Side-chain replacements in a nanobody against ferredoxin

The target is a ferredoxin from Bacteroidota: MVIVTLQREKCIGCNYCAEFAPEYFRMSKKDGKSVLLKTLDKKGFYTMKTPNHEAFEPCEKAAKACPVKIISVKEI

The starting nanobody, numbered sequentially along its chain, is: QVQLQESGGGLVQAGGSLRLSCAASGSTSGIYSTGWYRQAPGKQRELLASIFSNGVILYADSVKDRFTISRDNAKNTVYLQINSLKPEDTAVYYCNSIELLGGYTPAKYWGQGTQVTVSS

The two are predicted to dock like this:
Amino acid sequence: MVIVTLQREKCIGCNYCAEFAPEYFRMSKKDGKSVLLKTLDKKGFYTMKTPNHEAFEPCEKAAKACPVKIISVKEI
Amino acid sequence: QVQLQESGGGLVQAGGSLRLSCAASGSTSGIYSTGWYRQAPGKQRELLASIFSNGVILYADSVKDRFTISRDNAKNTVYLQINSLKPEDTAVYYCNSIELLGGYTPAKYWGQGTQVTVSS
């Protein structure tokens, strides 16, 4: 199980998350902040839970690249 | 202000290697990261590799094992070593640096690009 969270309200728009993990993140054209795909915004937080372990490596790269450290990734 | 200049491109036979250079000038102390991208005609620009100010290196999955990014801080230059070149590697290669102004606002700087052409 891979669990990814995004606290988008603190995103500064550097684009790395969408570049390292394009299957999971996009940059919103409306405000330039990161969006975690196929999830619902819950008070500025996004959470993805997937049994697909292929999500771990690209999402971990996105988390490592983020200058404001708003992405978390866990593999359980 | 940061200015970036790529060099090292050219025509090379398949199976060959090139080392691309990205020389930075101006006020470079605030750079958060420098990355290499490429864009073939009619295709979207794609990230290849990035090196961060703290020394972390990240590669895109598409170029794992053939490409190596490195940095010489004394020369303010970031390199991309490209090995085992294939015709599909033909593209304009760009470097990009991100500076965090005041710690919050990303300023993005692009070089003009260097052409890599791989013949069979």

All structures here are modeled, so read every effect on binding as a prediction, not a measurement.

1. Problem: The starting nanobody is the first reference, meaning the best design so far. What happens when its Ser33 (CDR1) changes to Val and its Tyr104 (CDR3) to Trp? Solution: Predicted affinity falls, and the reference stays. Ser33 hydrogen-bonds to and rests against target Tyr16, while Tyr104 only grazes target Ile12. The variant cannot be placed reliably on the target. Valine lacks the hydroxyl for that bond, a plausible cause, but the bulkier tryptophan could also contribute.

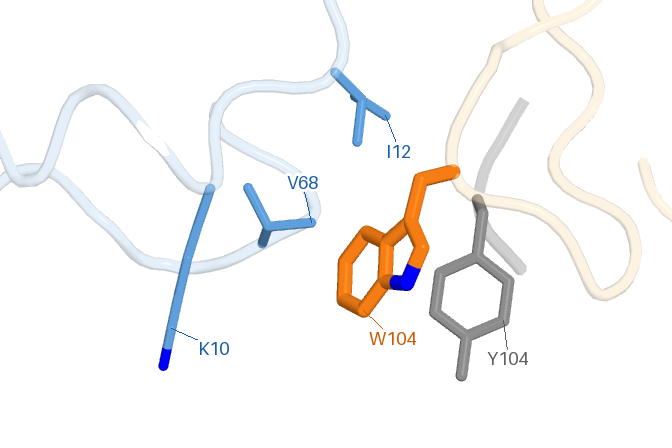
Tyr104 to Trp is shown with the old side chain in gray, the new one in orange and target Lys10, Ile12 and Val68 in blue. Only one of the repeated predictions is pictured each time, with dashes for its possible hydrogen bonds; only those that persist from model to model count as bonds in the text.

2. Problem: How does the nanobody fare with Tyr104 to Phe alone? Solution: Predicted affinity holds about level, so the reference is kept. Phenylalanine brushes target Ile12 just as tyrosine does. The two differ only by a hydroxyl, which apparently adds little at the edge of the interface.

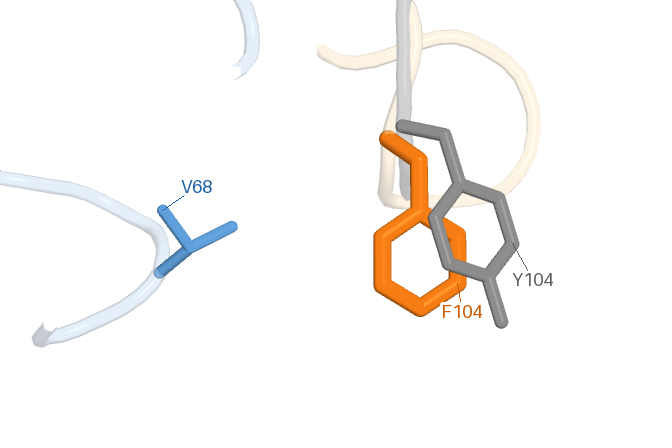
Tyr104 to Phe is shown near target Val68.

3. Problem: What follows from Leu58 to Trp in CDR2, together with Ile98 to Lys and Lys108 to Ser in CDR3? Solution: The variant underperforms badly in silico and is dropped. In the reference, Leu58 nestles among target Phe20, Lys61, Lys64 and Ala65, Ile98 lies against target Tyr16, and Lys108 against target Cys14. No dependable binding pose remains. Tryptophan may crowd its site, lysine brings charge to a hydrophobic contact, and serine has little reach, but these effects cannot be separated.

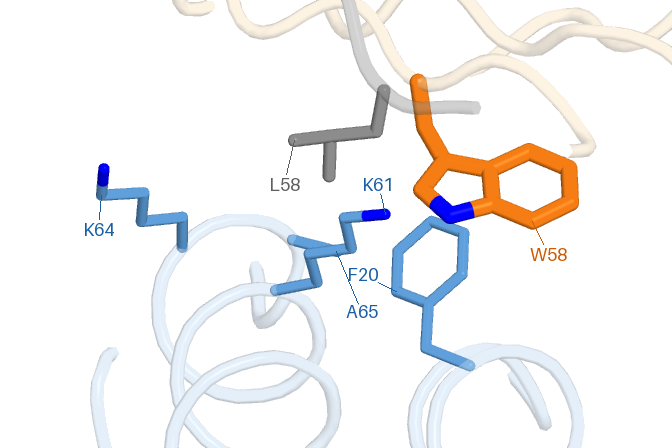
Leu58 to Trp is shown with target Phe20, Lys61, Lys64 and Ala65.

4. Problem: What is the effect of Pro106 to Leu in CDR3? Solution: Predicted affinity rises, and this variant becomes the reference. Proline touches only Ile12 of the target, whereas leucine reaches both Ile12 and Cys14. The nanobody's Tyr104 also settles against Ile12. A longer nonpolar side chain probably covers this hydrophobic stretch of target loop more fully, and removing the proline ring may let CDR3 adjust.

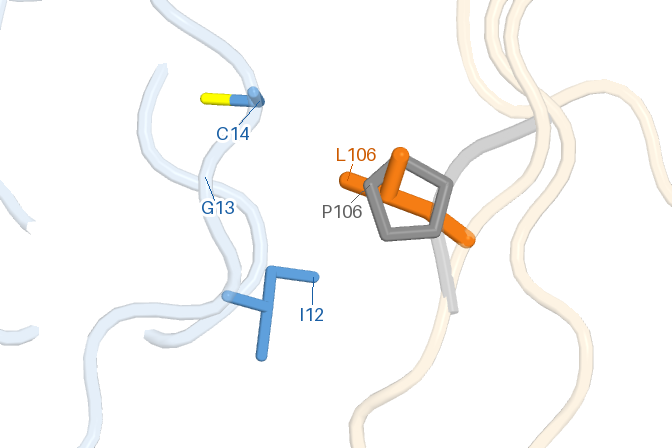
Pro106 to Leu is shown with target Ile12, Gly13 and Cys14.

5. Problem: How do Leu58 to Pro in CDR2 and Leu100 to Phe in CDR3 compare with the reference? Solution: Predicted affinity falls sharply, and neither replacement is kept. Leu58 sits between target Phe20 and the helix bearing Lys61, Lys64 and Ala65, while Leu100 leans on target Pro67. The model finds no convincing arrangement for the variant. Proline has less reach and may distort the nanobody's backbone, though the larger ring at position 100 could share the blame.

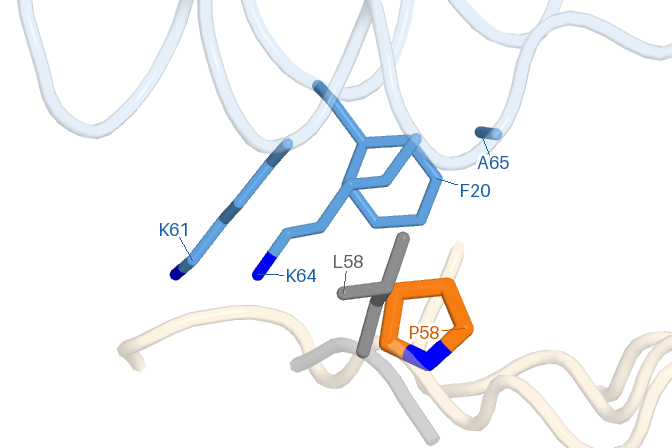
Leu58 to Pro is shown with target Phe20, Lys61, Lys64 and Ala65.

6. Problem: What comes of Gly103 to Glu and Thr105 to Ser, both in CDR3? Solution: The pair outperforms the reference in silico and is carried forward. Neither original residue touches the target consistently. Glu103 now skims target Ile12 and Val68, and Ser105 skims Ile12, while the nanobody's Tyr104 loses its packing there. These faint contacts do not explain the gain, and neither replacement can be credited alone.

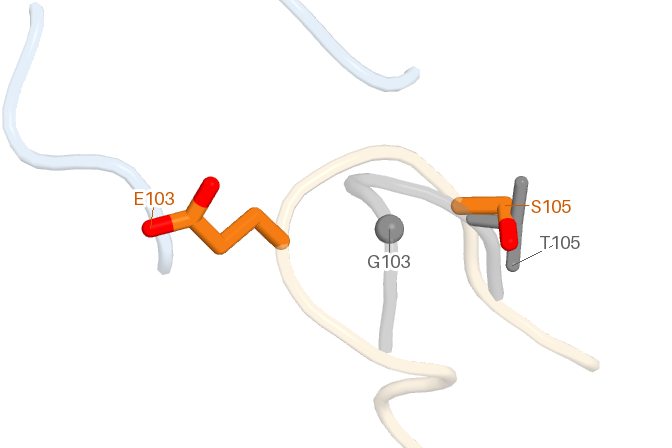
Gly103 to Glu and Thr105 to Ser are shown, with no target residue close enough to draw.

7. Problem: How does Thr28 to Ile in CDR1 affect the design? Solution: Predicted affinity is essentially unchanged, and Thr28 stays. Neither side chain makes lasting contact with the target, so the extra hydrophobic surface presumably has nothing to bury itself against.

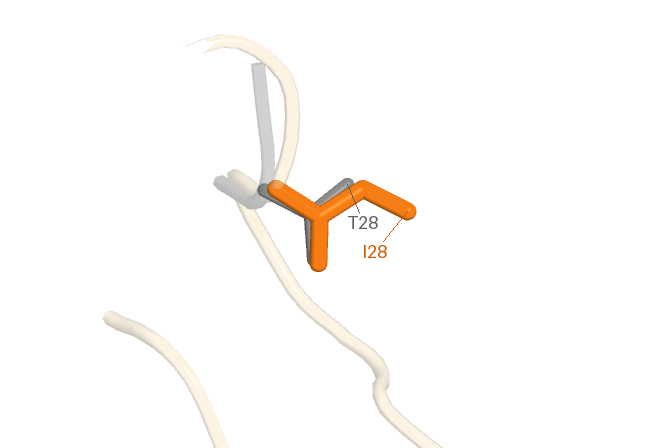
Thr28 to Ile is shown, with no target residue within drawing distance.

8. Problem: What does Leu58 to Val in CDR2 do on its own? Solution: Predicted affinity falls steeply, so leucine is retained. The fit against target Phe20, Lys61, Lys64 and Ala65 gives way to a complex too uncertain to interpret. Valine is also hydrophobic, but it is shorter and branches closer to the backbone. Leucine's particular shape therefore seems to matter, in line with the losses in the variants containing Trp58 or Pro58.

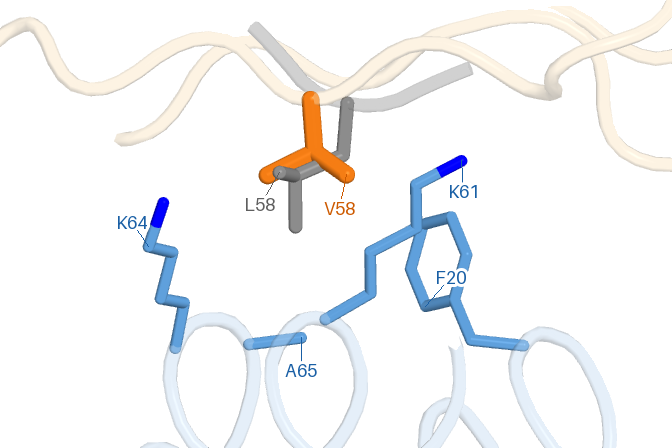
Leu58 to Val is shown with target Phe20, Lys61, Lys64 and Ala65.

9. Problem: What is the result of Tyr32 to Leu in CDR1? Solution: In silico, the variant underperforms by a wide margin, and the reference stands. Tyr32 hydrogen-bonds to the backbone of target Ala65 and lays its ring against target Pro67. With leucine, no trustworthy pose emerges. The replacement removes both the hydroxyl and the flat aromatic face, so either or both could be important.

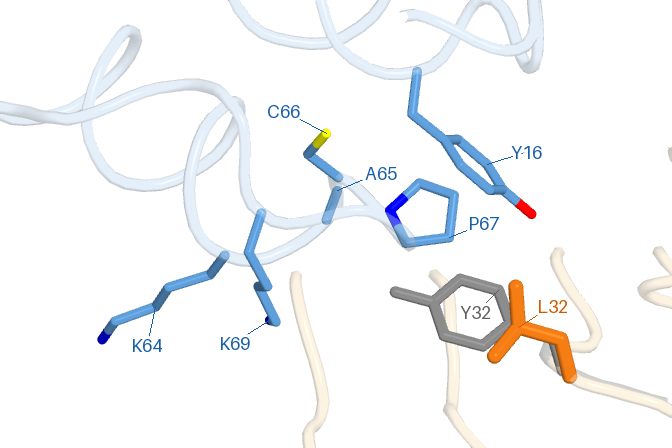
Tyr32 to Leu is shown with target residues including Tyr16, Ala65 and Pro67.

10. Problem: What happens with Val56 to Arg in CDR2, plus Gly102 to Asn and Ser105 to Leu in CDR3? Solution: Predicted affinity rises, and all three enter the reference. Val56 has no regular partner, but Arg56 lies against target Lys64. Both are positively charged, so this probably reflects packing between their long side chains. Asn102, like glycine, stays clear of the target, and Leu105, like serine, only brushes target Ile12. Arg56 supplies the clearest new contact, but its share of the gain is unknown.

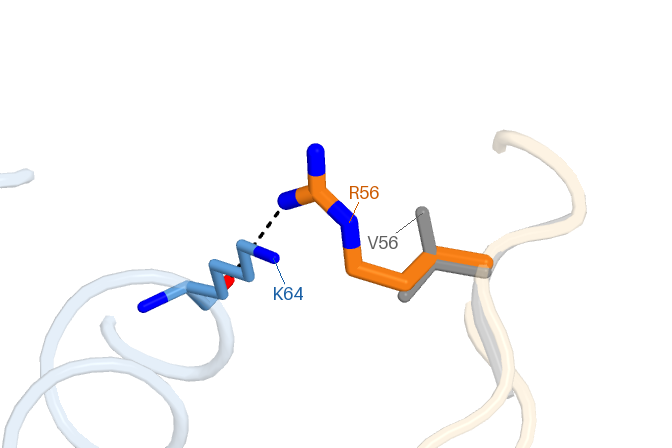
Val56 to Arg is shown with target Lys64.

11. Problem: How does a variant with Tyr32 to Phe (CDR1), Arg56 to Ser (CDR2) and Leu106 to Tyr (CDR3) perform? Solution: It underperforms heavily in silico and is set aside. Phe32 still meets target Pro67 but cannot hydrogen-bond to the Ala65 backbone, and Ser56 loses the contact with target Lys64. Tyr106 keeps target Ile12 and Cys14 and adds both packing and a backbone hydrogen bond at Gly13. The losses may outweigh these additions, although Tyr106 itself cannot be judged from this combination.

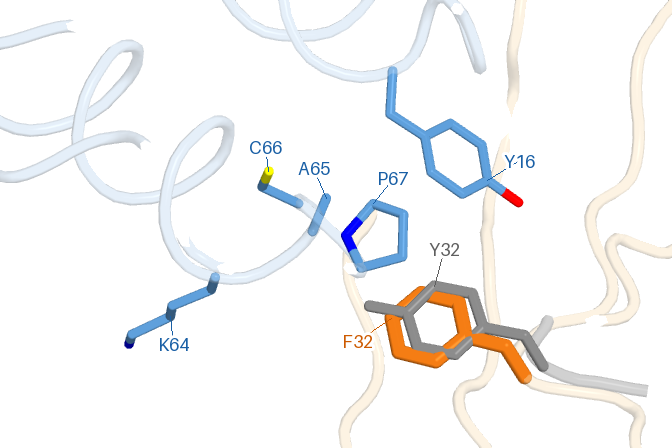
Tyr32 to Phe is shown with target residues including Tyr16, Ala65 and Pro67.

12. Problem: What if Arg56 to Val and Leu106 to Pro restore the starting residues at those CDR2 and CDR3 positions? Solution: There is a large fall in predicted affinity, and the reference is unchanged. Val56 no longer reaches target Lys64, and Pro106 keeps target Ile12 but gives up Cys14. The nanobody's framework Leu47 also loses touch with target Tyr16. Thinner packing in several places is a likely explanation.

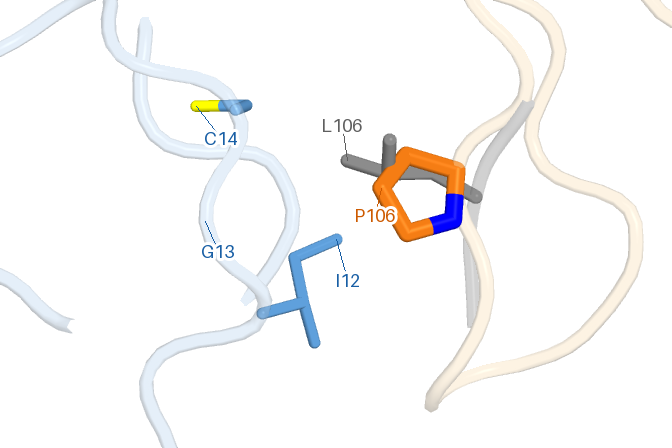
Leu106 to Pro is shown with target Ile12, Gly13 and Cys14.

13. Problem: What do Leu100 to Asn and Leu106 to Gly do to the design? Solution: Predicted affinity falls a long way, so both CDR3 leucines remain. Leu100 covers target Pro67, and Leu106 covers target Ile12 and Cys14, but the variant has no well-defined placement. Polar asparagine is probably a poor partner for a proline ring, and glycine offers no side chain to pack. Either change could be responsible.

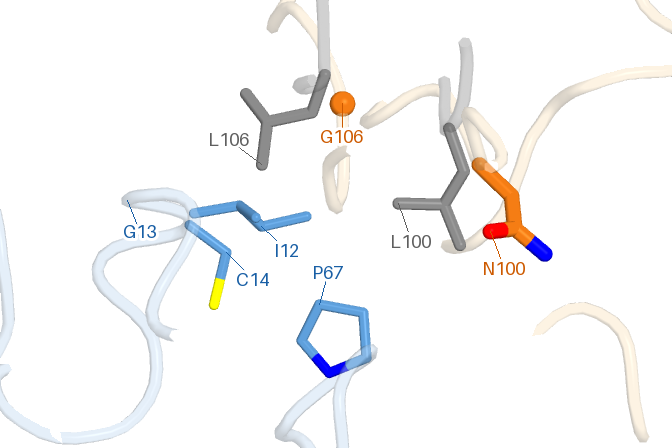
Leu106 to Gly and Leu100 to Asn are shown laid onto the earlier design's pose, with target Ile12, Gly13, Cys14 and Pro67.

14. Problem: How do Tyr32 to His in CDR1 and Phe52 to Tyr in CDR2 fare together? Solution: The pair greatly underperforms the reference in silico and is discarded. His32 retains target Pro67 but loses the hydrogen bond to the Ala65 backbone. Tyr52 contacts target Tyr16 and Ala65 as phenylalanine does, yet the nanobody's Ser50 parts from Tyr16 and its Leu58 from target Lys61. As with Phe32, a ring lacking that bond accompanies a large loss, which points toward tyrosine's hydroxyl without isolating it.

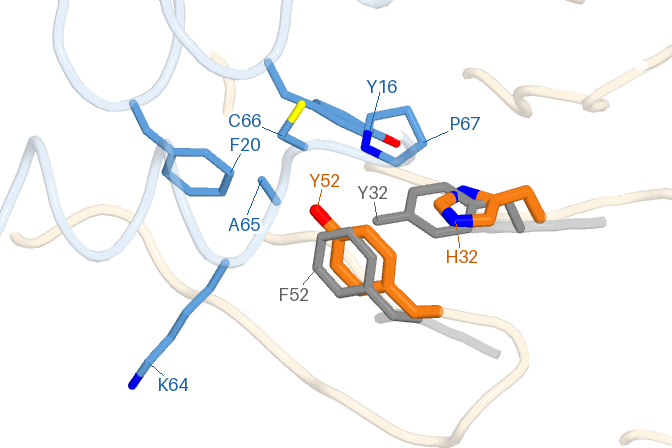
Tyr32 to His and Phe52 to Tyr are shown with target residues including Tyr16, Phe20, Ala65 and Pro67.

15. Problem: What does Leu106 to Pro do with Arg56 left in place? Solution: Predicted affinity falls markedly, and Leu106 is kept. Where leucine spans target Ile12 and Cys14, proline leaves the complex without a reliable pose. Other designs with Pro106 do dock, so proline is not excluded outright. Still, this single replacement confirms the modeled preference for leucine seen in variant 4.

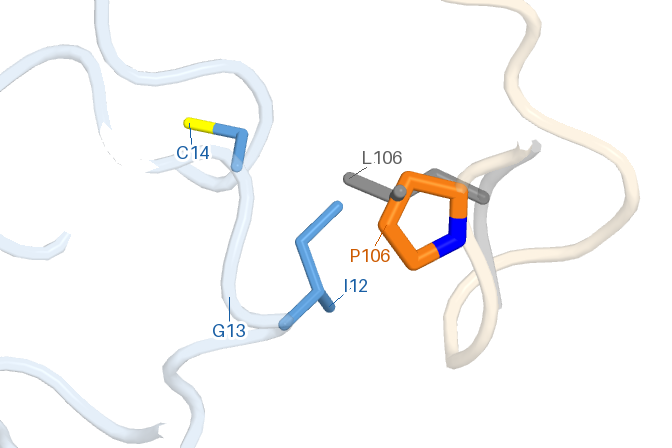
The single replacement Leu106 to Pro is shown with target Ile12, Gly13 and Cys14.

16. Problem: What follows from Asn102 to Gly and Leu106 to Asn in CDR3? Solution: The variant strongly underperforms in silico and is not adopted. Asn102 has no steady target partner, whereas Leu106 rests on target Ile12 and Cys14. The variant's position on the target is unresolved. Asparagine is close to leucine in size but polar, making position 106 the likelier cause, though Gly102 might alter the loop's shape.

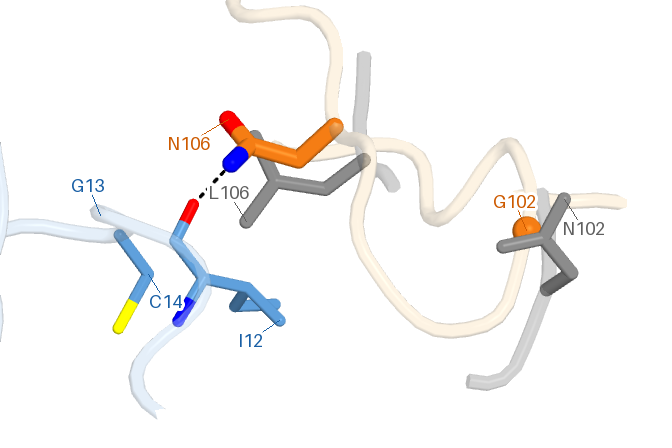
Leu106 to Asn and Asn102 to Gly are shown with target Ile12, Gly13 and Cys14.

17. Problem: What happens when Glu99 to Thr joins Asn102 to Gly and Leu106 to Asn in CDR3? Solution: Again predicted affinity falls far below that of the reference, which stays. Glu99, like Asn102, makes no persistent target contact, and no credible pose appears. Thr99 does not rescue the other two replacements, and the loss of leucine against target Ile12 and Cys14 remains the most plausible explanation.

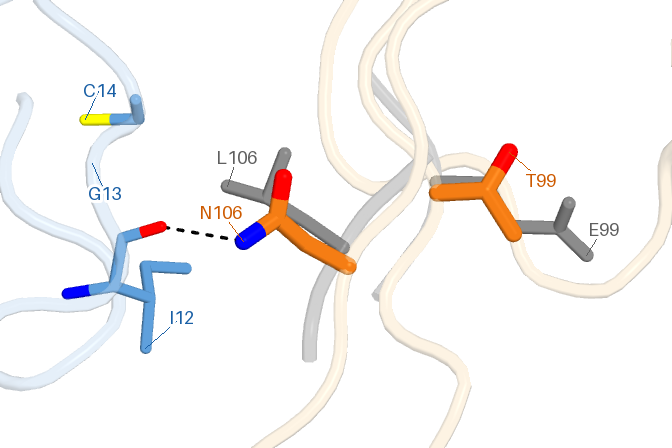
Leu106 to Asn and Glu99 to Thr are shown with target Ile12, Gly13 and Cys14.

The best design overall is variant 10, which differs from the start by Val56 to Arg, Gly102 to Asn, Gly103 to Glu, Thr105 to Leu and Pro106 to Leu. It far outperforms the starting nanobody in silico, though its modeled interface is only moderately certain.

Its sequence is: QVQLQESGGGLVQAGGSLRLSCAASGSTSGIYSTGWYRQAPGKQRELLASIFSNGRILYADSVKDRFTISRDNAKNTVYLQINSLKPEDTAVYYCNSIELLNEYLLAKYWGQGTQVTVSS

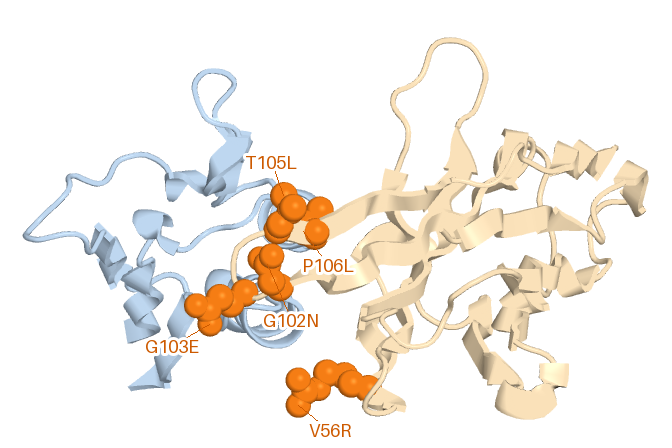
The whole final complex is shown with the target in pale blue, the nanobody in pale orange and the side chains that differ from the start as orange spheres.

The predictions favor three nanobody residues most clearly, each supported by a single replacement: Tyr32, with a ring for target Pro67 and a hydroxyl for the Ala65 backbone; Leu58, fitted among target Phe20, Lys61, Lys64 and Ala65; and Leu106, covering target Ile12 and Cys14.

The remaining contacts are not tested individually. Target Tyr16 is surrounded by nanobody Leu47, Ser50, Phe52 and Ile98 and hydrogen-bonds to Ser33. Nanobody Leu100 and Arg56 pack against target Pro67 and Lys64, respectively. Nanobody Tyr37 and Lys108 hydrogen-bond to target Glu19 and the Gly13 backbone. Target Lys61 pairs with the nanobody's Tyr59 backbone and forms a salt bridge with its Asp61, despite the like-charged target Glu57 nearby.

Overall, the predictions favor well-fitted hydrophobic side chains supported by a few precise hydrogen bonds, with some freedom at nanobody positions 28 and 104. They argue against giving up tyrosine at 32, reshaping leucine at 58, or putting proline at 106, and, less directly, against glycine or asparagine at 106.